A phenylalanine in a loop, with a glutamate as its next neighbour, marks one end of this site on a tRNA-binding domain-containing protein from Mycoplasmopsis agassizii. Facing it is a helical minibinder of 94 residues. All structures and outcomes here are computed predictions, not laboratory measurements.

Target: MIAIFIFYIIIKNMSIYIKNQAFKNSLLISIDSAQKVSKTLDFDTFSLLFAQNNLVGVNFFEVPSDVLKKFNFSYGSLTAELRETLNSLISEKIKDHPEYLIPQKNNYLSAQIIDIKKHENSNNLDFVTLKADQEYEVVTNLKGLKIGDNVTVATLGTLLANGKVVGYEKIANHFSKVMLVSEKTMKISEELKPYSSNLEIGKEILFTWKI

Starting binder: MIEDRLVELYKRIIGNPNFRIDKLGVFQEMIEILEELYKKYKDEELKELLEDVKEDLKKYKNGEYDEDEAKLIIIYLVSYIRFKFKKLKRERKQ

Backbone model:
């Protein structure tokens, strides 16, 4: 099966959509899946999920077929056009509430490795300094990393293609604000090797997978 | 109250997607909740949803869903059950 990538780097800011044949005419939107949902607001065909006062997800049920057919993959970046389409469904039912609209969110960034140090207390972990939109320091168990490598990071709260979420927890007593992702994590291959893009460092990466 | 079981299941599942899930246990719990809700409210949409959840459990047991996919399906199902039940409650108040 060949994975299909859409490489238009138009603009920043993709939430993640999830679609599955078991979801009867439904779409799940992840904005920040690392936060605990404290409030859910229900409307005729969708629910808004909040952590405190922040919208962190939207579940669309009974999506019109002309809208649903625009979502061709099981997992994907919510492009600006797709986001506008879904926000139109929200705006149709709810007026004067910009906080109920799906925001722009940077999920995946192209990054370059600029330093690698061994973790003092673990043979399996490295501290890696990455340059993307800013510098990040992360702890990772990925092997084969070299200074100068182009790699991909996922930001805090991102729902990954394997259903896991980039969380707010410390690993080896270090809080990493991004996660270095592998081809296995992205369901591109079974290999635990860094995913590399050809994109300019700091640019957002659009992912869409045919599953 | 059966409604409280649904609320507690929803909070447990939706609040932390990195938590470890007993997937067989959650499917069975959804079925138990839906059986009791159908018995109490006699709503045909709850019966249809119950059959959908049973079919998804069967597919999970048969290996038709991998573990990552099954987790997402559980998140969907718990969310959809809550959504449909809330809709039922609103409609019956009128």
């Amino acid at each position: 099966m060949i994975a299909i990538f859409i490489f238009y780097i138009i603009i920043k800011n993709m939430s993640i959509y999830i679609k599955n044949q078991a979801f009867k005419n439904s779409l799940l939107i992840s904005i920040d899946s690392a936060q605990k949902v404290s409030k859910t607001l229900d409307f005729d065909t969708f629910s808004l999920l909040f952590a405190q006062n922040n919208l962190v997800g939207v579940n669309f049920f009974e999506v019109p077929s002309d809208v649903l057919k625009k979502f061709n993959f099981s997992y994907g970046s919510l492009t600006a056009e797709l986001r506008e389409t879904l926000n139109s469904l929200i705006s149709e039912k709810i007026k004067d509430h910009p906080e109920y609209l799906i925001p722009q969110k940077n999920n995946y960034l192209s990054a370059q490795i600029i330093d690698i140090k061994k973790h003092e207390n673990s043979n399996n972990l490295d501290f890696v300094t990455l340059k993307a939109d800013q510098e990040y320091e992360v702890v990772t168990n990925l092997k084969g990393l070299k200074i100068g490598d182009n790699v991909t990071v996922a930001t805090l709260g991102t729902l990954l293609a394997n259903g896991k979420v980039v969380g707010y927890e410390k690993i080896a007593n270090h809080f990493s604000k991004v996660m270095l992702v592998s081809e296995k994590t992205m369901k591109i291959s079974e290999e635990l090797k860094p995913y590399s893009s050809n994109l300019e460092i700091g640019k957002e990466i659009l992912f869409t997978w045919k599953i | 109250m059966i409604e409280d079981r649904l609320v507690e299941l929803y909070k447990r599942i939706i609040g932390n997607p990195n938590f470890r899930i007993d997937k067989l246990g959650v499917f069975q719990e959804m079925i138990e909740i839906l059986e009791e809700l159908y018995k109490k409210y006699k709503d045909e949409e709850l019966k249809e949803l119950l059959e959908d959840v049973k079919e998804d459990l069967k597919k999970y047991k048969n290996g038709e869903y991998d573990e990552d996919e099954a987790k997402l399906i559980i998140i969907y199902l718990v969310s959809y059950i809550r959504f449909k039940f809330k809709k039922l409650k609103r409609e019956r108040k009128q």

Each mutant is built on the current lead, initially the starting binder, and its mutations are kept only if it ranks higher. Mutated residues belong to the binder, and the partners they contact belong to the target.

## Mutant 1

In helix 4, Lys71 grazes Gly163, Tyr76 lies against Phe23, Ser26, Leu28 and Phe61, and Arg82 pairs with Asp42. What does p.Lys71Arg/p.Tyr76Glu/p.Arg82Glu do?

Predicted binding is greatly reduced. The binder shifts, and although Arg71 hydrogen-bonds to Gly163, Glu82 has no stable partner. Repulsion from target Asp42 may contribute, as may placing Glu76 against hydrophobic Ile18 and Leu28.

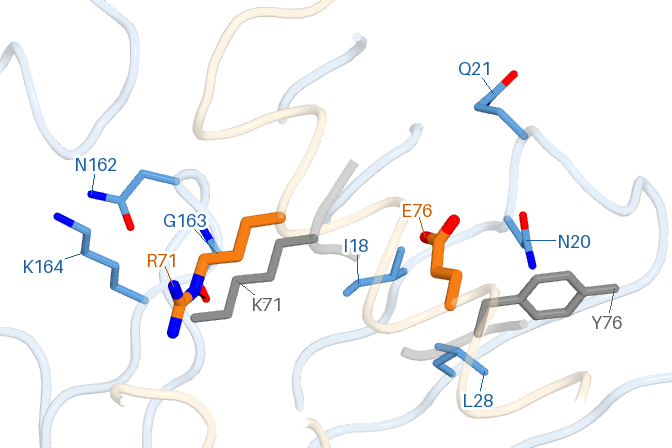
p.Tyr76Glu/p.Lys71Arg near target Ile18, Leu28 and Gly163, with old side chains gray, new ones orange and target residues blue. Each close-up shows one of several predicted models, with close polar atoms joined by dashes; the discussion ignores those that don't recur across predictions.

## Mutant 2

Ile14 in helix 1 touches Val37, loop residue Pro17 touches Ser33 and Val165, and Tyr76 hydrogen-bonds to the Lys24 backbone. How does p.Ile14Phe/p.Pro17Tyr/p.Tyr76Val fare?

It is inferior by the score. Phe14 adds Leu49, but Tyr17 keeps only Ser33 and Val76 meets only Asn20. The binder's Asp52 also loses its salt bridge to Lys24, so scattered losses may outweigh the gain.

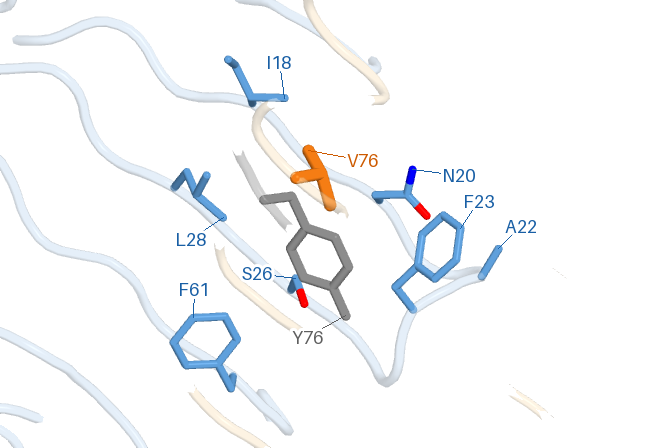
p.Tyr76Val beside target Asn20, Phe23 and Leu28.

## Mutant 3

Along helix 4, Ile73 rests on Asn20 and Ala22, Ser79 brushes Asn59 and Phe61, and Tyr80 leans on Phe61. What follows from p.Ile73Met/p.Ser79Asp/p.Tyr80Trp?

The predicted effect is strongly negative. No reliable complex emerges, so contacts cannot explain it, though burying a charge beside target Phe61 could be costly.

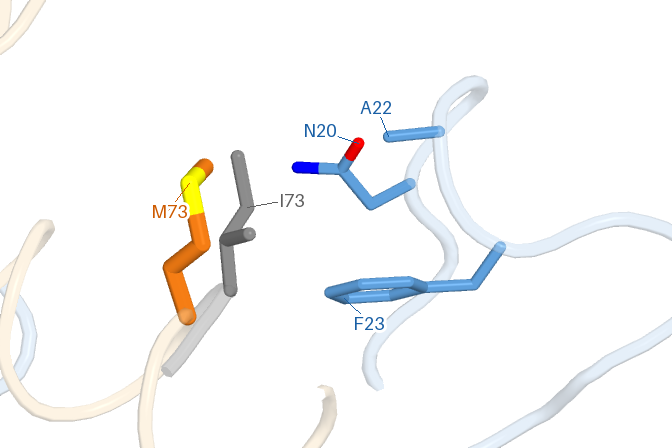
p.Ile73Met with target Asn20, Ala22 and Phe23.

## Mutant 4

Tyr10 in helix 1 hydrogen-bonds to Thr40, Asp68 pairs with Lys187, and Ile75 skims Leu28. How does p.Tyr10Met/p.Asp68Ser/p.Ile75Leu compare?

Predicted binding is reduced. Leu75 settles on Leu28 and Ser68 bonds to the Asn162 backbone, but that apparently cannot replace the lost hydroxyl and negative charge.

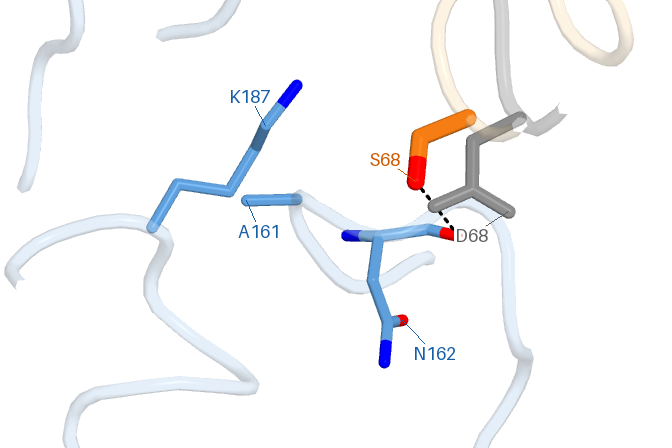
p.Asp68Ser near target Asn162 and Lys187.

## Mutant 5

Early in helix 4, Asp68 pairs with Lys187, Glu69 hydrogen-bonds to Asn20, and Lys71 just reaches Gly163. What comes of p.Asp68Gln/p.Glu69His/p.Lys71Glu?

The predicted effect is negative. His69 keeps its bond, but Glu71 finds no partner and Gln68 forms no salt bridge. Both neutral replacements at 68 forfeit target Lys187, suggesting that an acid suits this spot.

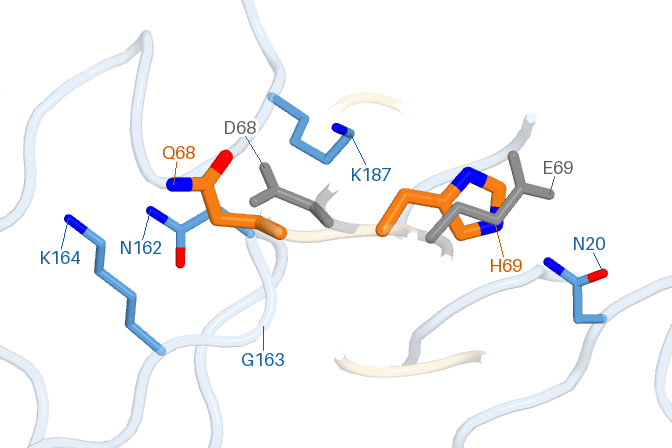
p.Asp68Gln/p.Glu69His among target Asn20, Asn162 and Lys187.

## Mutant 6

Ser79 lightly touches Asn59 and Phe61, Phe83 covers Asp44, Thr45, Phe46 and Phe61, and Arg90 grazes Asp42 and Phe43. What happens with p.Ser79Ala/p.Phe83Tyr/p.Arg90Lys?

By the score, this mutant is inferior. Tyr83 bonds to Glu62 and Lys90 pairs with Asp44, yet the binder moves, losing contacts with target Val37, Lys24 and Asn20. That displacement may be the cost.

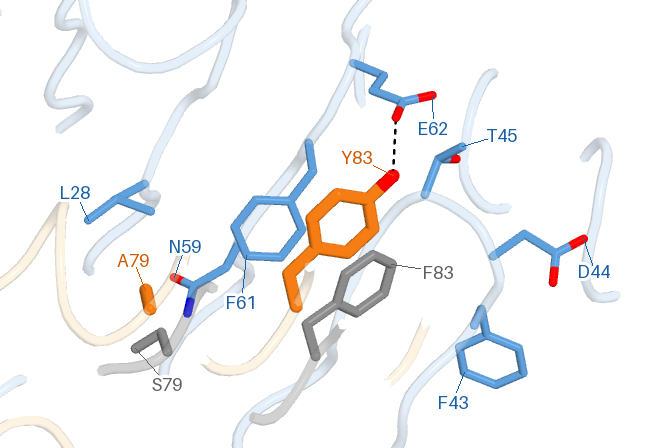
p.Phe83Tyr/p.Ser79Ala near target Asn59, Phe61 and Glu62.

## Mutant 7

Asp52 in helix 3 pairs with Lys24, Glu69 bonds to Asn20, and Leu72 sits on Ile18. What is the effect of p.Asp52Trp/p.Glu69His/p.Leu72Asp?

Predicted binding is sharply reduced. Trp52 merely leans on Lys24, and His69 trades Asn20 for Ile211. Asp72 presses a charge against hydrophobic Ile18, probably a poor match.

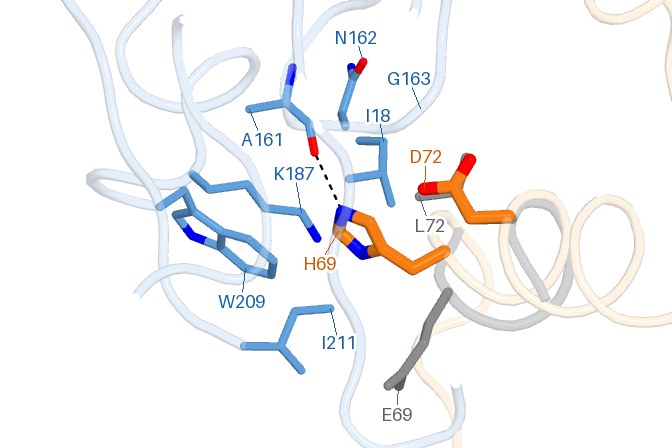
p.Glu69His/p.Leu72Asp beside target Ile18 and Ile211.

## Mutant 8

Loop residue Asn18 bonds to the Val165 backbone, Phe83 lies against Phe46 and Phe61, and Lys87 brushes Asp44 and Glu62. Where does p.Asn18Ile/p.Phe83Glu/p.Lys87Ile rank?

It is far inferior by the score, with no dependable placement. Plausibly, swapping a ring for an acid and removing a lysine suits this aromatic, acidic patch badly.

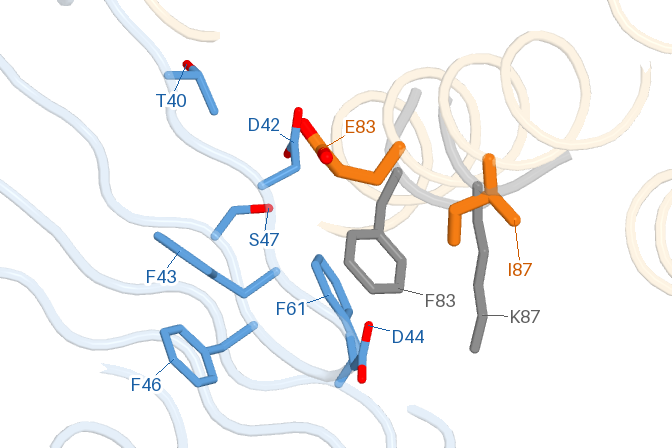
p.Phe83Glu/p.Lys87Ile laid onto the current lead's pose, near target Asp44, Phe46 and Phe61.

## Mutant 9

Glu45 in helix 3 has no stable partner, Leu72 touches Ile18, and Phe83 spans Asp44 to Phe46 as well as Phe61. What does p.Glu45Lys/p.Leu72Phe/p.Phe83Tyr bring?

Predicted binding is improved, and this becomes the current lead. Phe72 reaches Ile18, Leu159 and Gly163, probably filling that hydrophobic patch more fully. Tyr83 stays on Phe61 while bonding to Glu62 and the Asp44 backbone, and Lys45 remains unpartnered. Tyr83 also appeared in mutant 6, so it does not guarantee a gain.

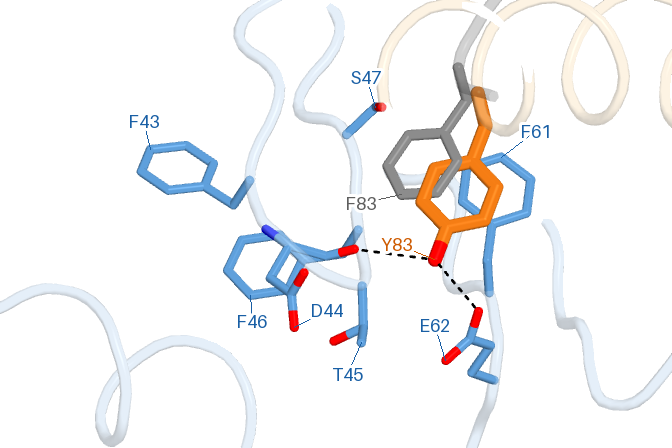
p.Phe83Tyr with target Asp44, Phe61 and Glu62.

## Mutant 10

Asp56 in helix 3 skims Ala22, Tyr76 now contacts Phe23, Lys24 and Ser26, and Tyr80 touches Phe61. How does p.Asp56Asn/p.Tyr76Gly/p.Tyr80Lys perform?

Predicted binding is essentially unchanged, so the current lead stays. Asn56 rests on Ala22 and Gly76 makes little contact. Lys80 takes over Phe23 and the Lys24 backbone bond, perhaps compensating.

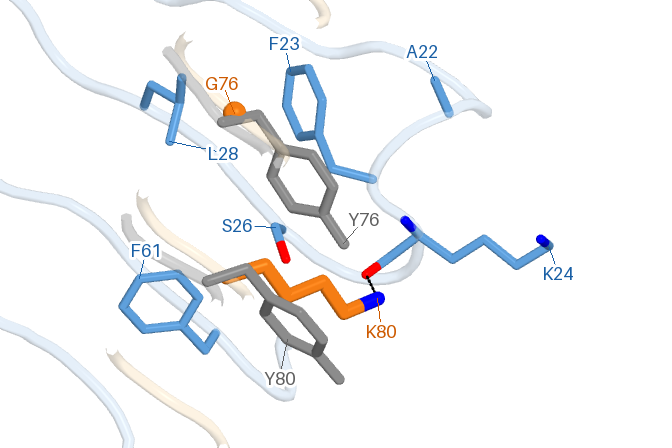
p.Tyr80Lys/p.Tyr76Gly near target Phe23, Lys24 and Phe61.

## Mutant 11

Glu69 contacts Asn20 and Ile211, Phe72 covers Ile18, Leu159 and Gly163, and Ser79 now bonds to Asn59. What results from p.Glu69Gln/p.Phe72Leu/p.Ser79Asn?

The predicted effect is heavily negative. Asn79 keeps its bond, but Gln69 loses Asn20 and Leu72 retains only Gly163, consistent with the ring mattering there.

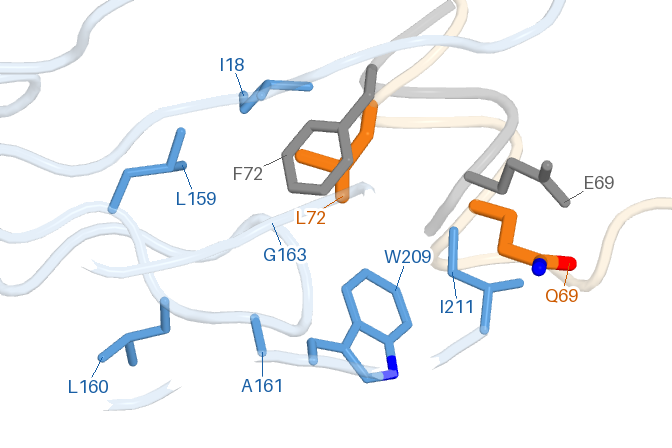
p.Phe72Leu/p.Glu69Gln among target Ile18, Leu159, Gly163 and Ile211.

## Mutant 12

Ile75 grazes Leu28, Tyr76 lies on Phe23 and Ser26, and Lys86 pairs with Asp42. What about p.Ile75Met/p.Tyr76Gly/p.Lys86Arg?

The predicted effect is neutral, and nothing is carried forward. Met75 and Gly76 touch the target only lightly, while Arg86 keeps the salt bridge and bonds to the Phe43 backbone. Gains seem to offset losses, and the tyrosine at 76 looks dispensable in this background.

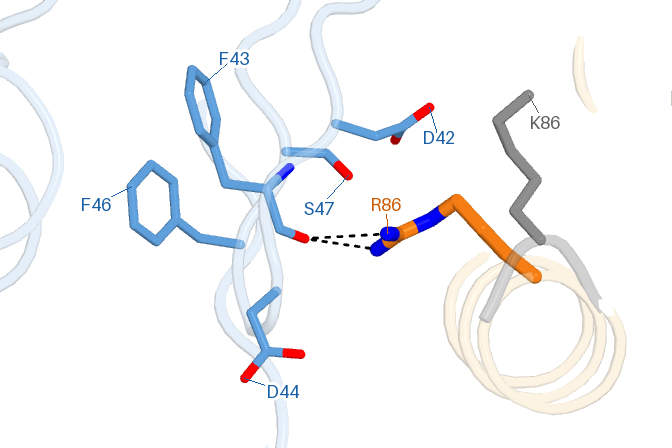
p.Lys86Arg beside target Asp42 and Phe43.

## Mutant 13

Asp52 pairs with Lys24, Lys71 now bonds to the Gly163 backbone, and Tyr83 engages Asp44, Phe61 and Glu62. How does p.Asp52Thr/p.Lys71Leu/p.Tyr83Asn turn out?

Predicted binding is much reduced, and the model finds no trustworthy arrangement. Three interacting side chains change together, so the cause cannot be isolated.

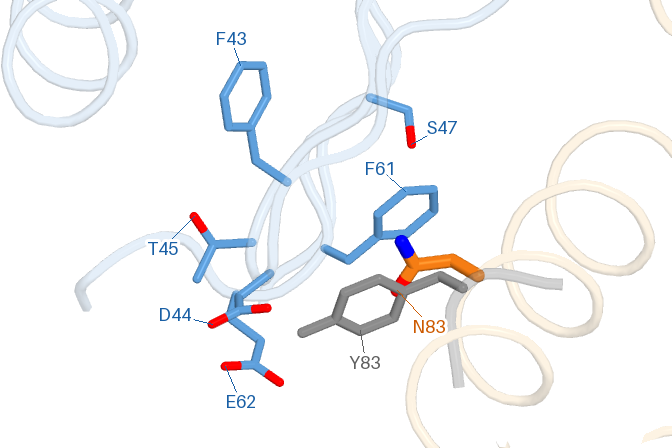
p.Tyr83Asn near target Asp44, Phe61 and Glu62.

## Mutant 14

Pro17 touches Val165, Glu69 bonds to Asn20, and Arg82 contacts Thr40 and Asp42. What does p.Pro17Leu/p.Glu69Arg/p.Arg82Ala yield?

This mutant is markedly inferior by the score. The binder shifts, Leu17 meets Ser33, Arg69 only brushes Ile211, and Ala82 loses both partners. As in mutant 1, losing the salt bridge to target Asp42 probably contributes.

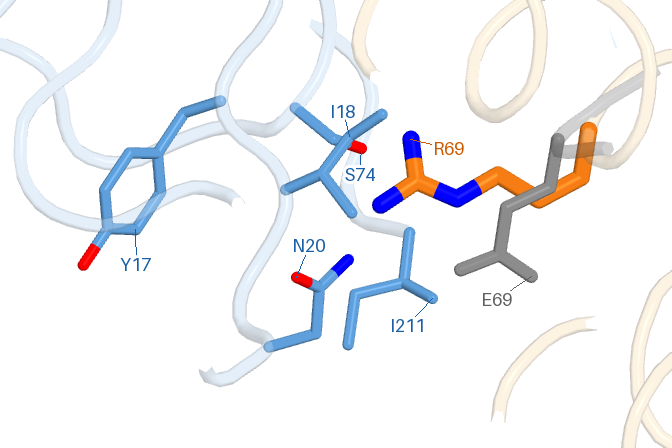
p.Glu69Arg with target Asn20 and Ile211.

## Mutant 15

Phe72 sits on Ile18 and Leu159, Tyr76 on Phe23, and Arg82 pairs with Asp42. How does p.Phe72Tyr/p.Tyr76Lys/p.Arg82Lys rank?

The predicted effect is severely negative. Two mutations look conservative, yet no credible complex forms, leaving no contacts to explain why.

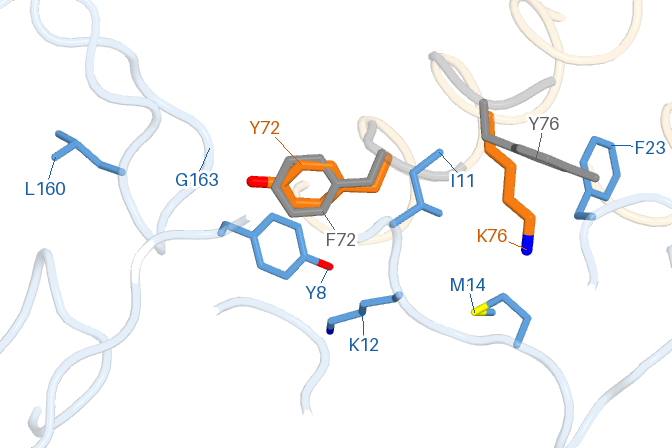
p.Phe72Tyr/p.Tyr76Lys with target Phe23, Leu160 and Gly163.

## Mutant 16

Pro17 rests on Val165, Ile75 skims Leu28, and Tyr76 contacts Phe23, Lys24 and Ser26. What follows from p.Pro17Leu/p.Ile75Met/p.Tyr76Gly?

It is superior by the score and becomes the current lead. Met75 packs against Leu28, while Leu17 and Gly76 make only glancing contacts. The binder's Gly15 gains a backbone bond to Val37, and its Phe72 reaches target Tyr75. Removing bulk at 76 may allow closer seating, but mutant 12 gained those two contacts without improving, so the explanation is incomplete.

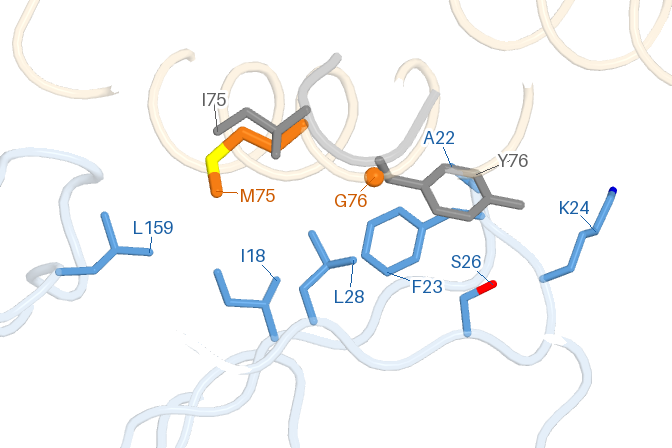
p.Tyr76Gly/p.Ile75Met near target Phe23 and Leu28.

## Mutant 17

Asn18 touches Val165, Phe72 contacts Ile18, Tyr75, Leu159, Ala161 and Gly163, and Lys87 now pairs with Glu62. What happens with p.Asn18Asp/p.Phe72Leu/p.Lys87Tyr?

Predicted binding is drastically reduced. Asp18 and Tyr87 have no lasting partners, and Leu72 only skims its surroundings. Leucine again seems to fill this patch less well than phenylalanine.

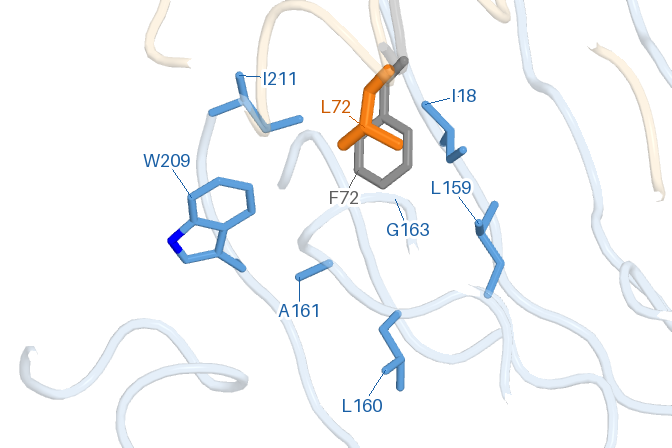
p.Phe72Leu among target Ile18, Leu159 and Ala161.

## What the predictions favor

Mutant 16 is the best design overall, carrying p.Pro17Leu/p.Glu45Lys/p.Leu72Phe/p.Ile75Met/p.Tyr76Gly/p.Phe83Tyr with a confidently predicted interface.

Final binder: MIEDRLVELYKRIIGNLNFRIDKLGVFQEMIEILEELYKKYKDEKLKELLEDVKEDLKKYKNGEYDEDEAKFIIMGLVSYIRYKFKKLKRERKQ

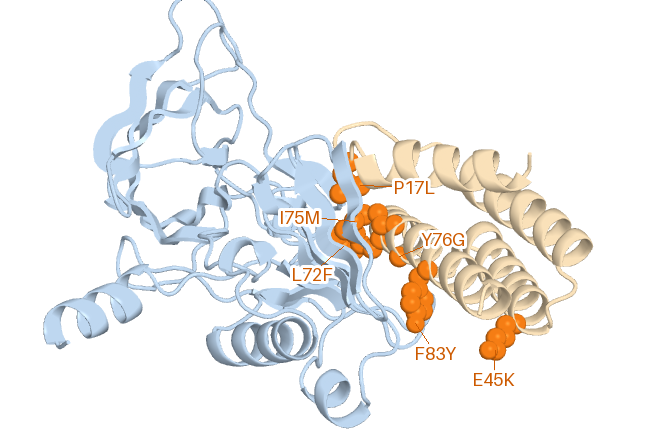
The final complex, with the target pale blue, the binder pale orange and side chains that differ from the start as orange spheres.

Because mutations always come in groups, individual preferences are inferences. Helix 4 carries most of the interface. The predictions favor phenylalanine at binder position 72, against target Ile18, Tyr75 and Leu159, and an aromatic ring at 83 against Phe61, where tyrosine also bonds to Glu62. Methionine at 75 suits Leu28 when accompanied by glycine at 76, and a small serine at 79 reaches Asn59.

Around this core, the predictions favor complementary charges. The binder's Arg82 and Lys86 face Asp42, its Lys84 and Lys87 face Glu62, its Asp66 and Asp68 face Lys187, and its Asp52 faces Lys24. Hydrogen bonds from Tyr10 to Thr40, Glu69 to Asn20 and Lys71 to Gly163 look worth keeping.

The changes to avoid are acids at binder positions 72, 79, 82 or 83, loss of the ring at 72 or 83, and removal of the acids at 52, 68 or 69.